User: The target is a bacterial S-adenosylmethionine tRNA ribosyltransferase, possibly just one domain of it, and the binder is a nanobody.

Target sequence: MDGGARLEQAIGELLDLRRPGTTICPSEAARRVDPAEWRELMPAARAAAGRLAAAGQVEVTQGGVVVDVATARGPVRIRRPEG

Starting nanobody: EVQLVESGGGLVQPGGSLRLSCAASGFNFRFSRMYWVRQAPGKGLEWVATIAWFTGATYYVDSVKGRFTISRDNAKKSLYLQMNSLRAEDTAVYYCARGDSGDGPSYLRSPYIDYRGQGTLVTVSS

Computed backbone of the complex, before any changes:
Amino acid sequence: MDGGARLEQAIGELLDLRRPGTTICPSEAARRVDPAEWRELMPAARAAAGRLAAAGQVEVTQGGVVVDVATARGPVRIRRPEG
Amino acid sequence: EVQLVESGGGLVQPGGSLRLSCAASGFNFRFSRMYWVRQAPGKGLEWVATIAWFTGATYYVDSVKGRFTISRDNAKKSLYLQMNSLRAEDTAVYYCARGDSGDGPSYLRSPYIDYRGQGTLVTVSS
């Protein structure tokens, strides 16, 4: 399993613990994968969130509004898709 | 509206097997944590099994581990419980349930149920 797939798995594991409408930060996924060097994983964690969102498996938000992680500037949150 | 319809219950001898099914509609089944719970005659609800929505991870009450298997088919919006090596203490009405009111690992094993079906009766008797 490559490093991007590990970060996608970590996002899913964290979201499985959340109720609808609550969010996680990409740093939670990065810390789950490598607590010592998680900051180096942050670009990859953001990219993993983007891939999951493109696949319809998560939503990426800023200020509660769904955004495209590829064009969003600044911190993002990740959540279970609303349905 | 949310609907959960259980089927597959019946009378079975100890050591026997049954497969329960649950048809879900009116909510986004794919993104929902799902549960089986049961109620023995004159008792409260008991959590039996959970299946996570993203990873598909499964969790079981200790009394059914190794005998019961929870599974889901998101395309069919269906939840299943394969019950093997049934015992008299497994006699209960079994409910398919959705629980959405809590966070954290404790809710994987102790759901707050917001919807459940009408139930399907499983009787294990000689």

Where do they meet?

Reply: The site includes a target helix carrying Gly12 to Leu17, the loop after it, and patches around Val58 and Arg80. The nanobody's CDR1 lies against target Arg80 and Pro81, CDR2 gathers around target Asp16, and CDR3 follows target Leu17 to Pro20. Numbering is sequential along each chain, with no antibody scheme. All structures and binding outcomes here are computed predictions, not measurements.

User: With the starting design as the baseline, how does Gly102Glu plus Asp103Tyr look for binding?

Reply: Poor; predicted binding deteriorates. In CDR3, Asp103 rests against target Arg18 and Arg19 and hydrogen-bonds to the latter's backbone, whereas Tyr103 finds no lasting partner. Binder position 102 only grazes the target either way, and binder Gly104 and Leu108 lose their hold on target Leu17. The pair seems to loosen the loop.

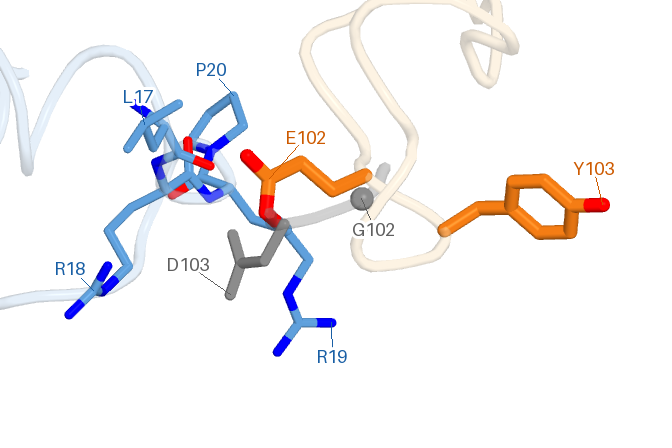
Asp103Tyr and Gly102Glu, with the old binder laid onto the new pose, showing old side chains in gray, new ones in orange and target Leu17 to Pro20 in blue. Only one of the repeated predictions is pictured each time, with dashes for its possible hydrogen bonds; the description keeps to bonds found in a majority of the models.

User: Up, down, or flat: binding after Arg30Leu and Thr55Ser?

Reply: Far down in the prediction, with no reliable placement of the nanobody. In the baseline, CDR1's Arg30 only brushes target Gly56 and Gln57, while CDR2's Thr55 touches target Glu13 and hydrogen-bonds to Asp16. Serine keeps the hydroxyl but lacks threonine's methyl, so lost packing may contribute, though either edit could be responsible.

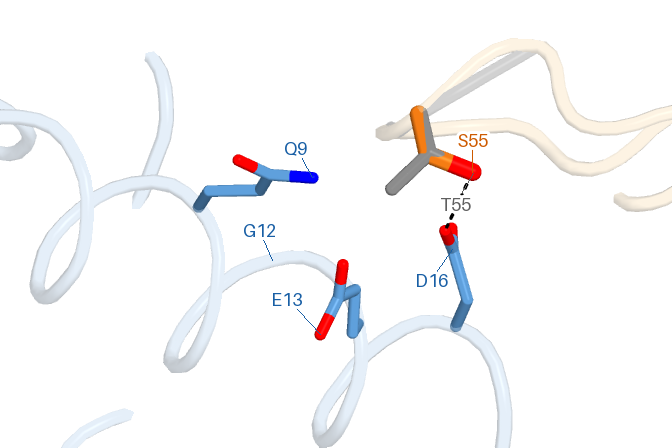
Thr55Ser beside target Gln9, Gly12, Glu13 and Asp16.

User: Classify the design with Phe31Ser and Phe54Glu as affinity-enhancing, affinity-reducing, or neutral.

Reply: It is predicted to be strongly affinity-reducing, and its position on the target is uncertain. Binder Phe31 normally covers target Arg80 and Pro81, and binder Phe54 sits against target Gly12 and Leu52. Swapping both rings for polar groups probably removes hydrophobic packing and puts a charge on a nonpolar patch.

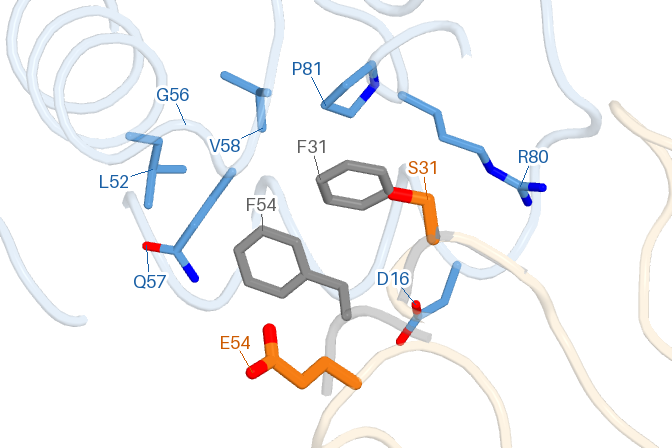
Phe54Glu and Phe31Ser laid onto the earlier design's pose, near target Asp16, Leu52, Arg80 and Pro81.

User: How do Phe31Leu and Asp100Trp look together?

Reply: Very poor; computed binding falls sharply, and no convincing complex emerges. CDR3's Asp100 touches target Pro20 and forms a salt bridge with Arg80, which bulky, neutral tryptophan cannot do. That is a plausible cause, but the binder's Phe31 ring disappears from beside the same arginine too.

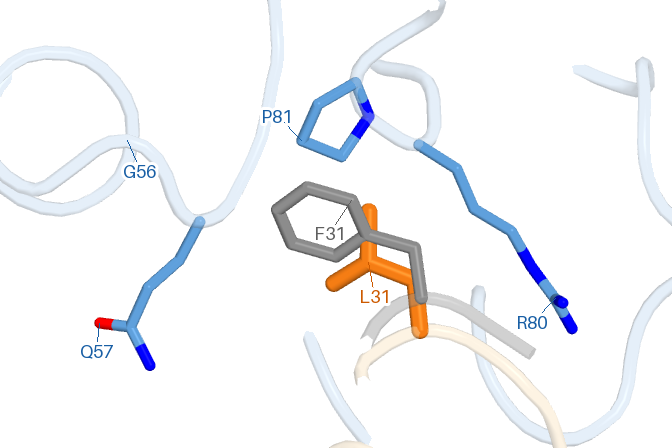
Phe31Leu with target Gly56, Gln57, Arg80 and Pro81.

User: Is binding up, down, or flat after Ala52Leu?

Reply: Flat, as modelled. Both side chains lean on target Asp16 from CDR2. There appears to be room for leucine, but it finds no new partner, and the starting design remains the baseline.

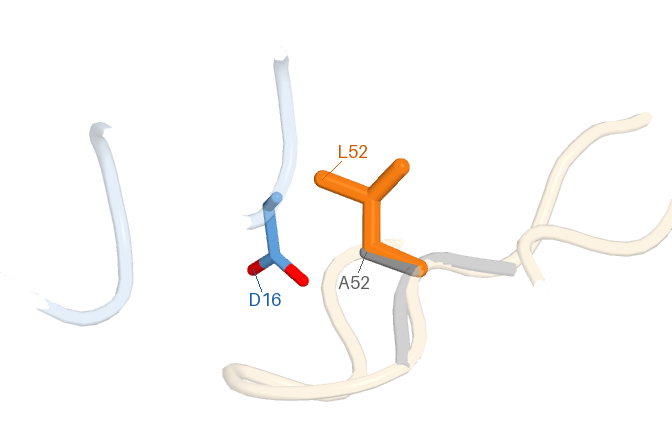
Ala52Leu next to target Asp16.

User: How would you classify Arg33His?

Reply: Affinity-enhancing, by prediction. In CDR1, Arg33 hydrogen-bonds to the backbone of target Asp16 but brings a positive charge close to target Arg80. Smaller, mostly neutral histidine keeps that bond and also nestles against Asp16, probably easing the repulsion. Elsewhere, binder Phe54 gains contact with target Val58, while binder Leu108 slips from target Leu17. This design becomes the baseline.

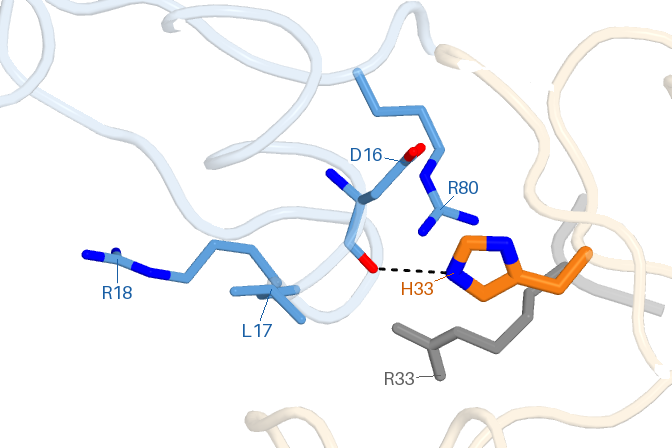
Arg33His among target Asp16, Leu17, Arg18 and Arg80.

User: How does Ser110Asn look for binding?

Reply: Unremarkable, with predicted binding about the same. Neither residue at this CDR3 position engages the target consistently, and the baseline keeps serine.

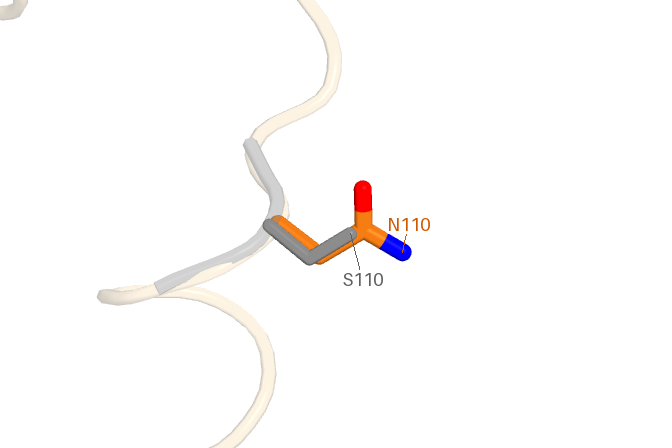
Ser110Asn, with no target residue close enough to draw.

User: Up, down, or flat after Trp53Arg?

Reply: Steeply down in the prediction, leaving no dependable binding arrangement. CDR2's Trp53 spreads its broad ring over target Arg80 and Pro81. Arginine likely gives up that fit while setting one positive charge against another.

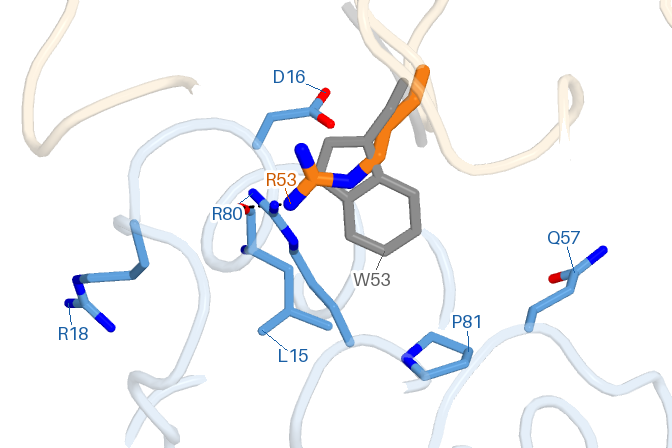
Trp53Arg near target Leu15, Asp16, Arg80 and Pro81.

User: Which class does Phe31Val fall into?

Reply: Neutral for predicted affinity. Valine still lies against target Arg80 and Pro81, and its backbone still hydrogen-bonds to Arg80. An aromatic ring therefore seems unnecessary here, which casts suspicion on Asp100Trp in the earlier Phe31Leu design. The baseline retains Phe31.

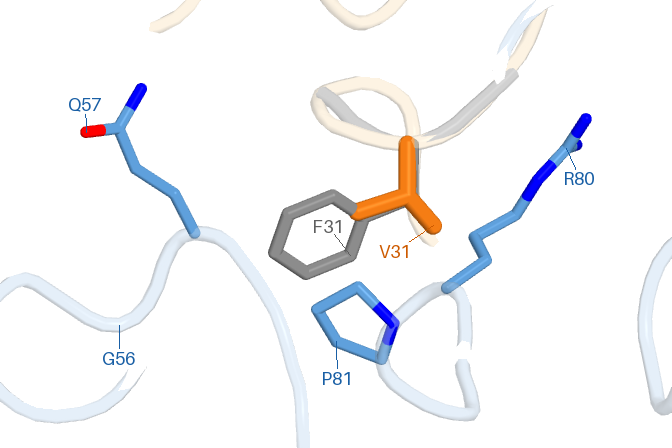
Phe31Val facing target Gly56, Gln57, Arg80 and Pro81.

User: How does Arg30Lys with Gly102Gln look?

Reply: Poor; modelled binding weakens. Lysine loses the arginine's faint contact with target Ala55 to Gln57, and glutamine only skims target Leu17 and Arg19. Binder Tyr107 gains a hydrogen bond to the backbone of target Leu17, but binder Ala52 parts from target Asp16. Both designs replacing Gly102 fare worse, so its flexibility may matter, though neither isolates it.

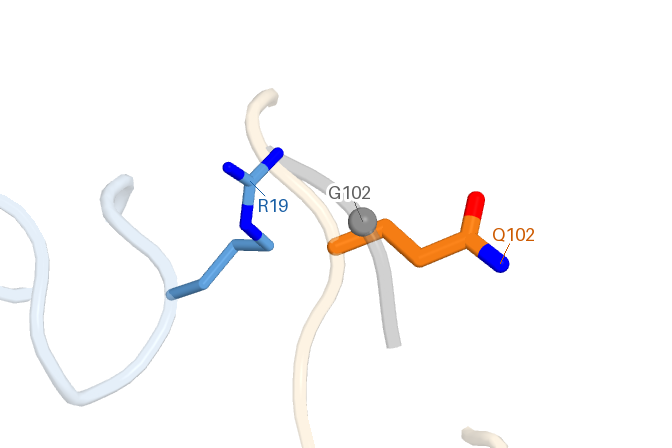
Gly102Gln beside target Arg19.

User: Up, down, or flat with Ser106Glu and Tyr112Arg?

Reply: Up, according to the prediction, and both edits join the baseline. Neither CDR3 position has a persistent target contact before or after, so the contacts do not explain the gain or show which edit supplies it.

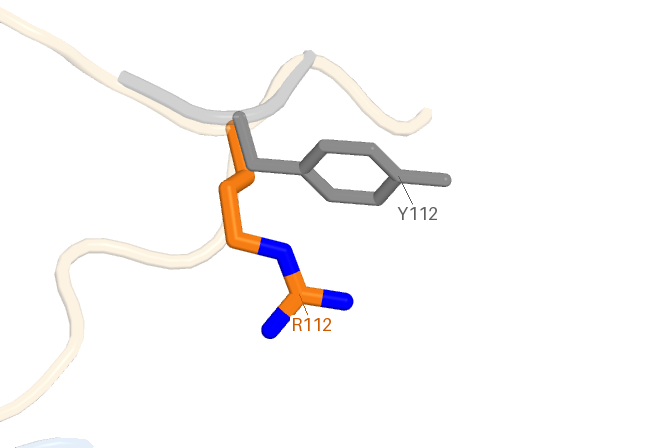
Tyr112Arg, with no target residue near enough to show.

User: Classify Thr55Asp.

Reply: Strongly affinity-reducing, as computed, with no trustworthy fit to the target. The baseline's Thr55 fits against target Gly12, Glu13 and Asp16, bonding to Asp16 through both backbone and side chain. Aspartate replaces a hydrogen-bond donor with a negative charge beside acidic residues, which probably repel it.

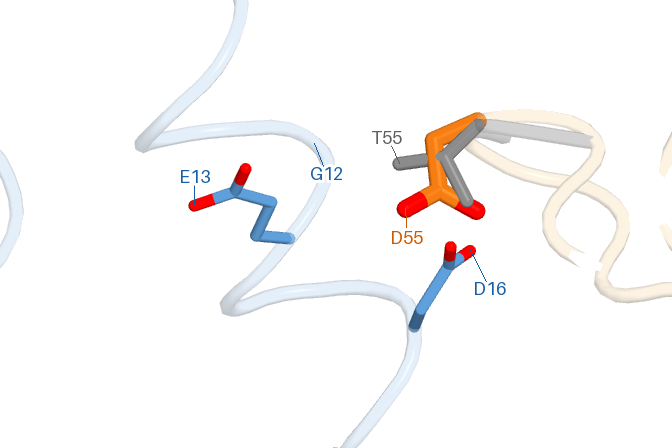
Thr55Asp laid onto the earlier design's pose, with target Gly12, Glu13 and Asp16.

User: What is the outlook for Leu108Tyr with Arg112Tyr?

Reply: Poor; expected binding declines. Binder Leu108 lightly touches target Asp16 and Leu17, while its replacement makes no stable contact. Target Leu17 also trades binder Pro105 for Tyr107 as a packing partner. Binder position 112 stays out of contact, although reverting it may undo some of the earlier gain. Neither edit is kept.

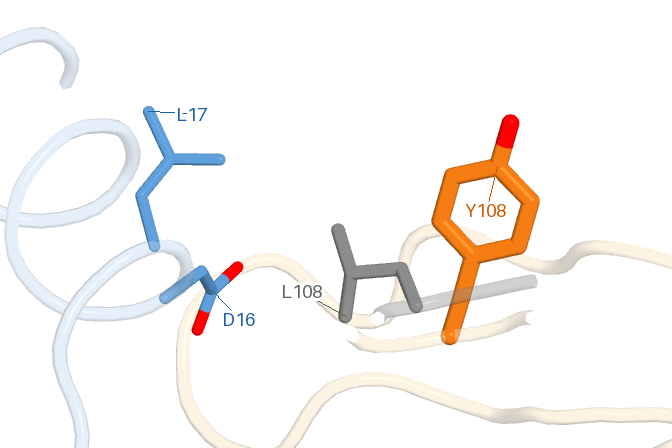
Leu108Tyr near target Asp16 and Leu17.

User: Which way does binding go after Trp53Tyr and Thr55His?

Reply: Far down, the prediction says. Tyrosine still meets target Leu15 and Arg80 but misses Pro81. Histidine adds hydrogen bonds to the backbone of target Gln9 and Glu13, yet loses threonine's side-chain bond and packing with Asp16. Binder Phe54 also shifts from target Val58 to Gln57, and binder Asp103 stops resting against target Arg19. The new bonds apparently cannot repay these losses.

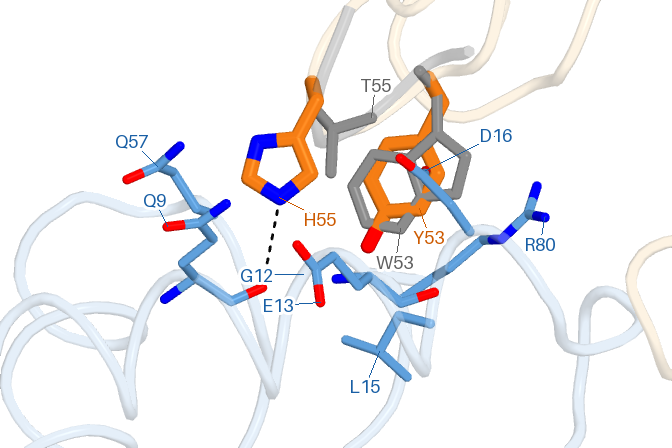
Thr55His and Trp53Tyr with target Gln9, Glu13, Leu15, Asp16 and Arg80.

User: Is Asp103Gln affinity-enhancing, affinity-reducing, or neutral?

Reply: Affinity-reducing, in the prediction. The baseline's Asp103 holds target Arg19 through a salt bridge, close packing and a hydrogen bond to its backbone. Glutamine merely grazes target Leu17 and Arg18. Together with the Asp103Tyr design, this suggests that a short acidic side chain suits this arginine-bearing loop.

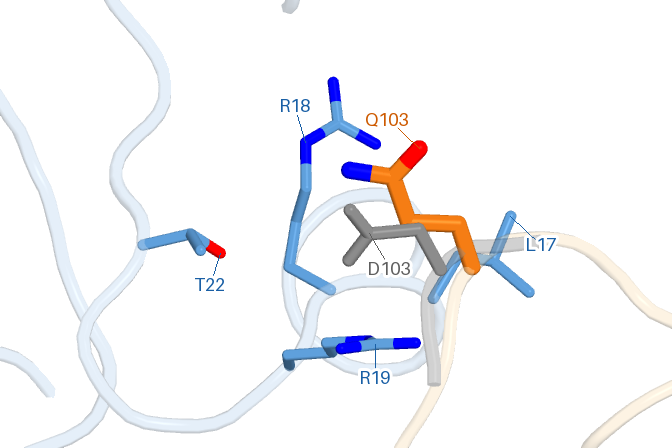
Asp103Gln alongside target Leu17, Arg18, Arg19 and Thr22.

User: How do Ser101Asp and Pro105Glu look for binding?

Reply: Promising: predicted binding improves. In CDR3, Ser101 has only glancing contacts, whereas Asp101 forms a salt bridge with target Arg80. Binder Glu105 keeps just a trace of proline's contact with target Leu17. The new charge pair is a plausible reason for the gain, though the edits are not separated here. Both enter the baseline.

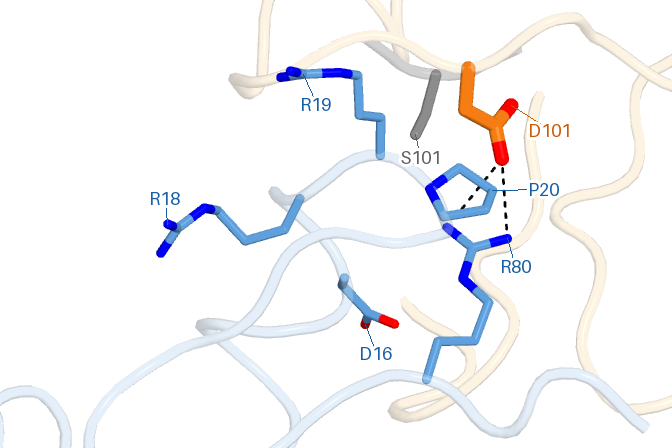
Ser101Asp among target Asp16, Arg18, Arg19, Pro20 and Arg80.

User: Up, down, or flat: binding after Asp101Tyr?

Reply: Sharply down, as modelled. Tyrosine settles against target Pro20, and the salt bridge to target Arg80 is gone. This single edit supports the value of a negative charge here, though tyrosine's bulk may add to the cost.

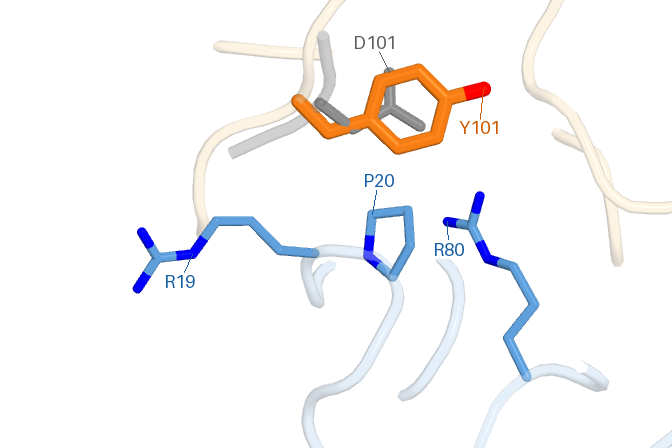
Asp101Tyr near target Arg19, Pro20 and Arg80.

User: Classify the design with Phe31Tyr and Thr55Ser.

Reply: It is predicted to be strongly affinity-reducing. Tyrosine preserves phenylalanine's contacts and adds a hydrogen bond to the backbone of target Gly56, while binder Phe54 picks up target Gln57. Serine keeps the hydrogen bonds to target Asp16 but loses the snug fit against Gly12, Glu13 and Asp16. Both designs containing Thr55Ser fare far worse, which points to threonine's methyl group, although each carries another edit.

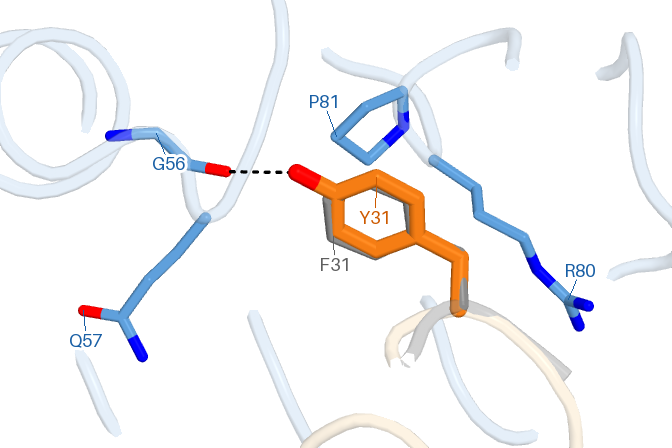
Phe31Tyr beside target Gly56, Gln57, Arg80 and Pro81.

User: Which design comes out best overall?

Reply: The baseline carrying Arg33His, Ser101Asp, Pro105Glu, Ser106Glu and Tyr112Arg. It is predicted to bind far better than the starting design, with a confidently modelled interface.

Final nanobody: EVQLVESGGGLVQPGGSLRLSCAASGFNFRFSHMYWVRQAPGKGLEWVATIAWFTGATYYVDSVKGRFTISRDNAKKSLYLQMNSLRAEDTAVYYCARGDDGDGEEYLRSPRIDYRGQGTLVTVSS

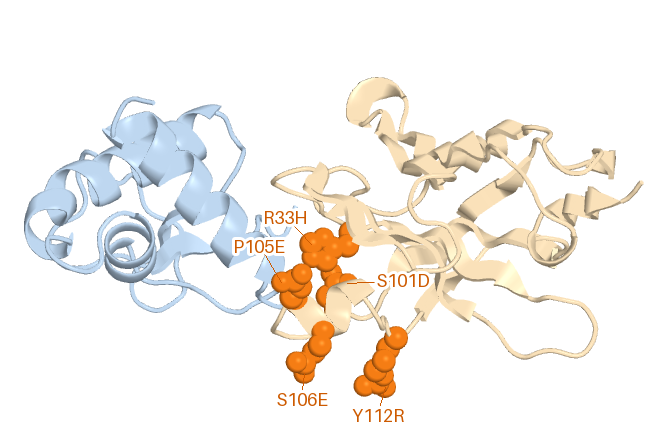
The whole final complex, with the target pale blue, the binder pale orange and the side chains that differ from the start as orange spheres.

User: So what does this target want from a binder?

Reply: The predictions favor a CDR2 with large hydrophobic rings followed by threonine. Binder Trp53 covers target Leu15, Arg80 and Pro81, and binder Phe54 meets target Gly12, Leu52 and Val58. Binder Thr55 offers both packing and a hydroxyl to target Asp16, and every design replacing it fares far worse. Nearby, binder position 52 accepts alanine or leucine, position 31 accepts phenylalanine or valine, and position 33 does better with histidine than arginine.

In CDR3, they favor short acidic side chains facing the target's arginines: binder Asp101 with target Arg80, and binder Asp103 with target Arg19. Binder Gly104 adds a backbone hydrogen bond to target Leu17. Binder Glu106 and Arg112 help as a pair, for reasons the contacts leave open.

They argue against positive charge near target Arg80, negative charge against target Glu13 and Asp16, and trading the CDR3 aspartates for larger neutral residues. An extra hydrogen bond is also no assurance of better predicted binding when existing packing is lost along with it.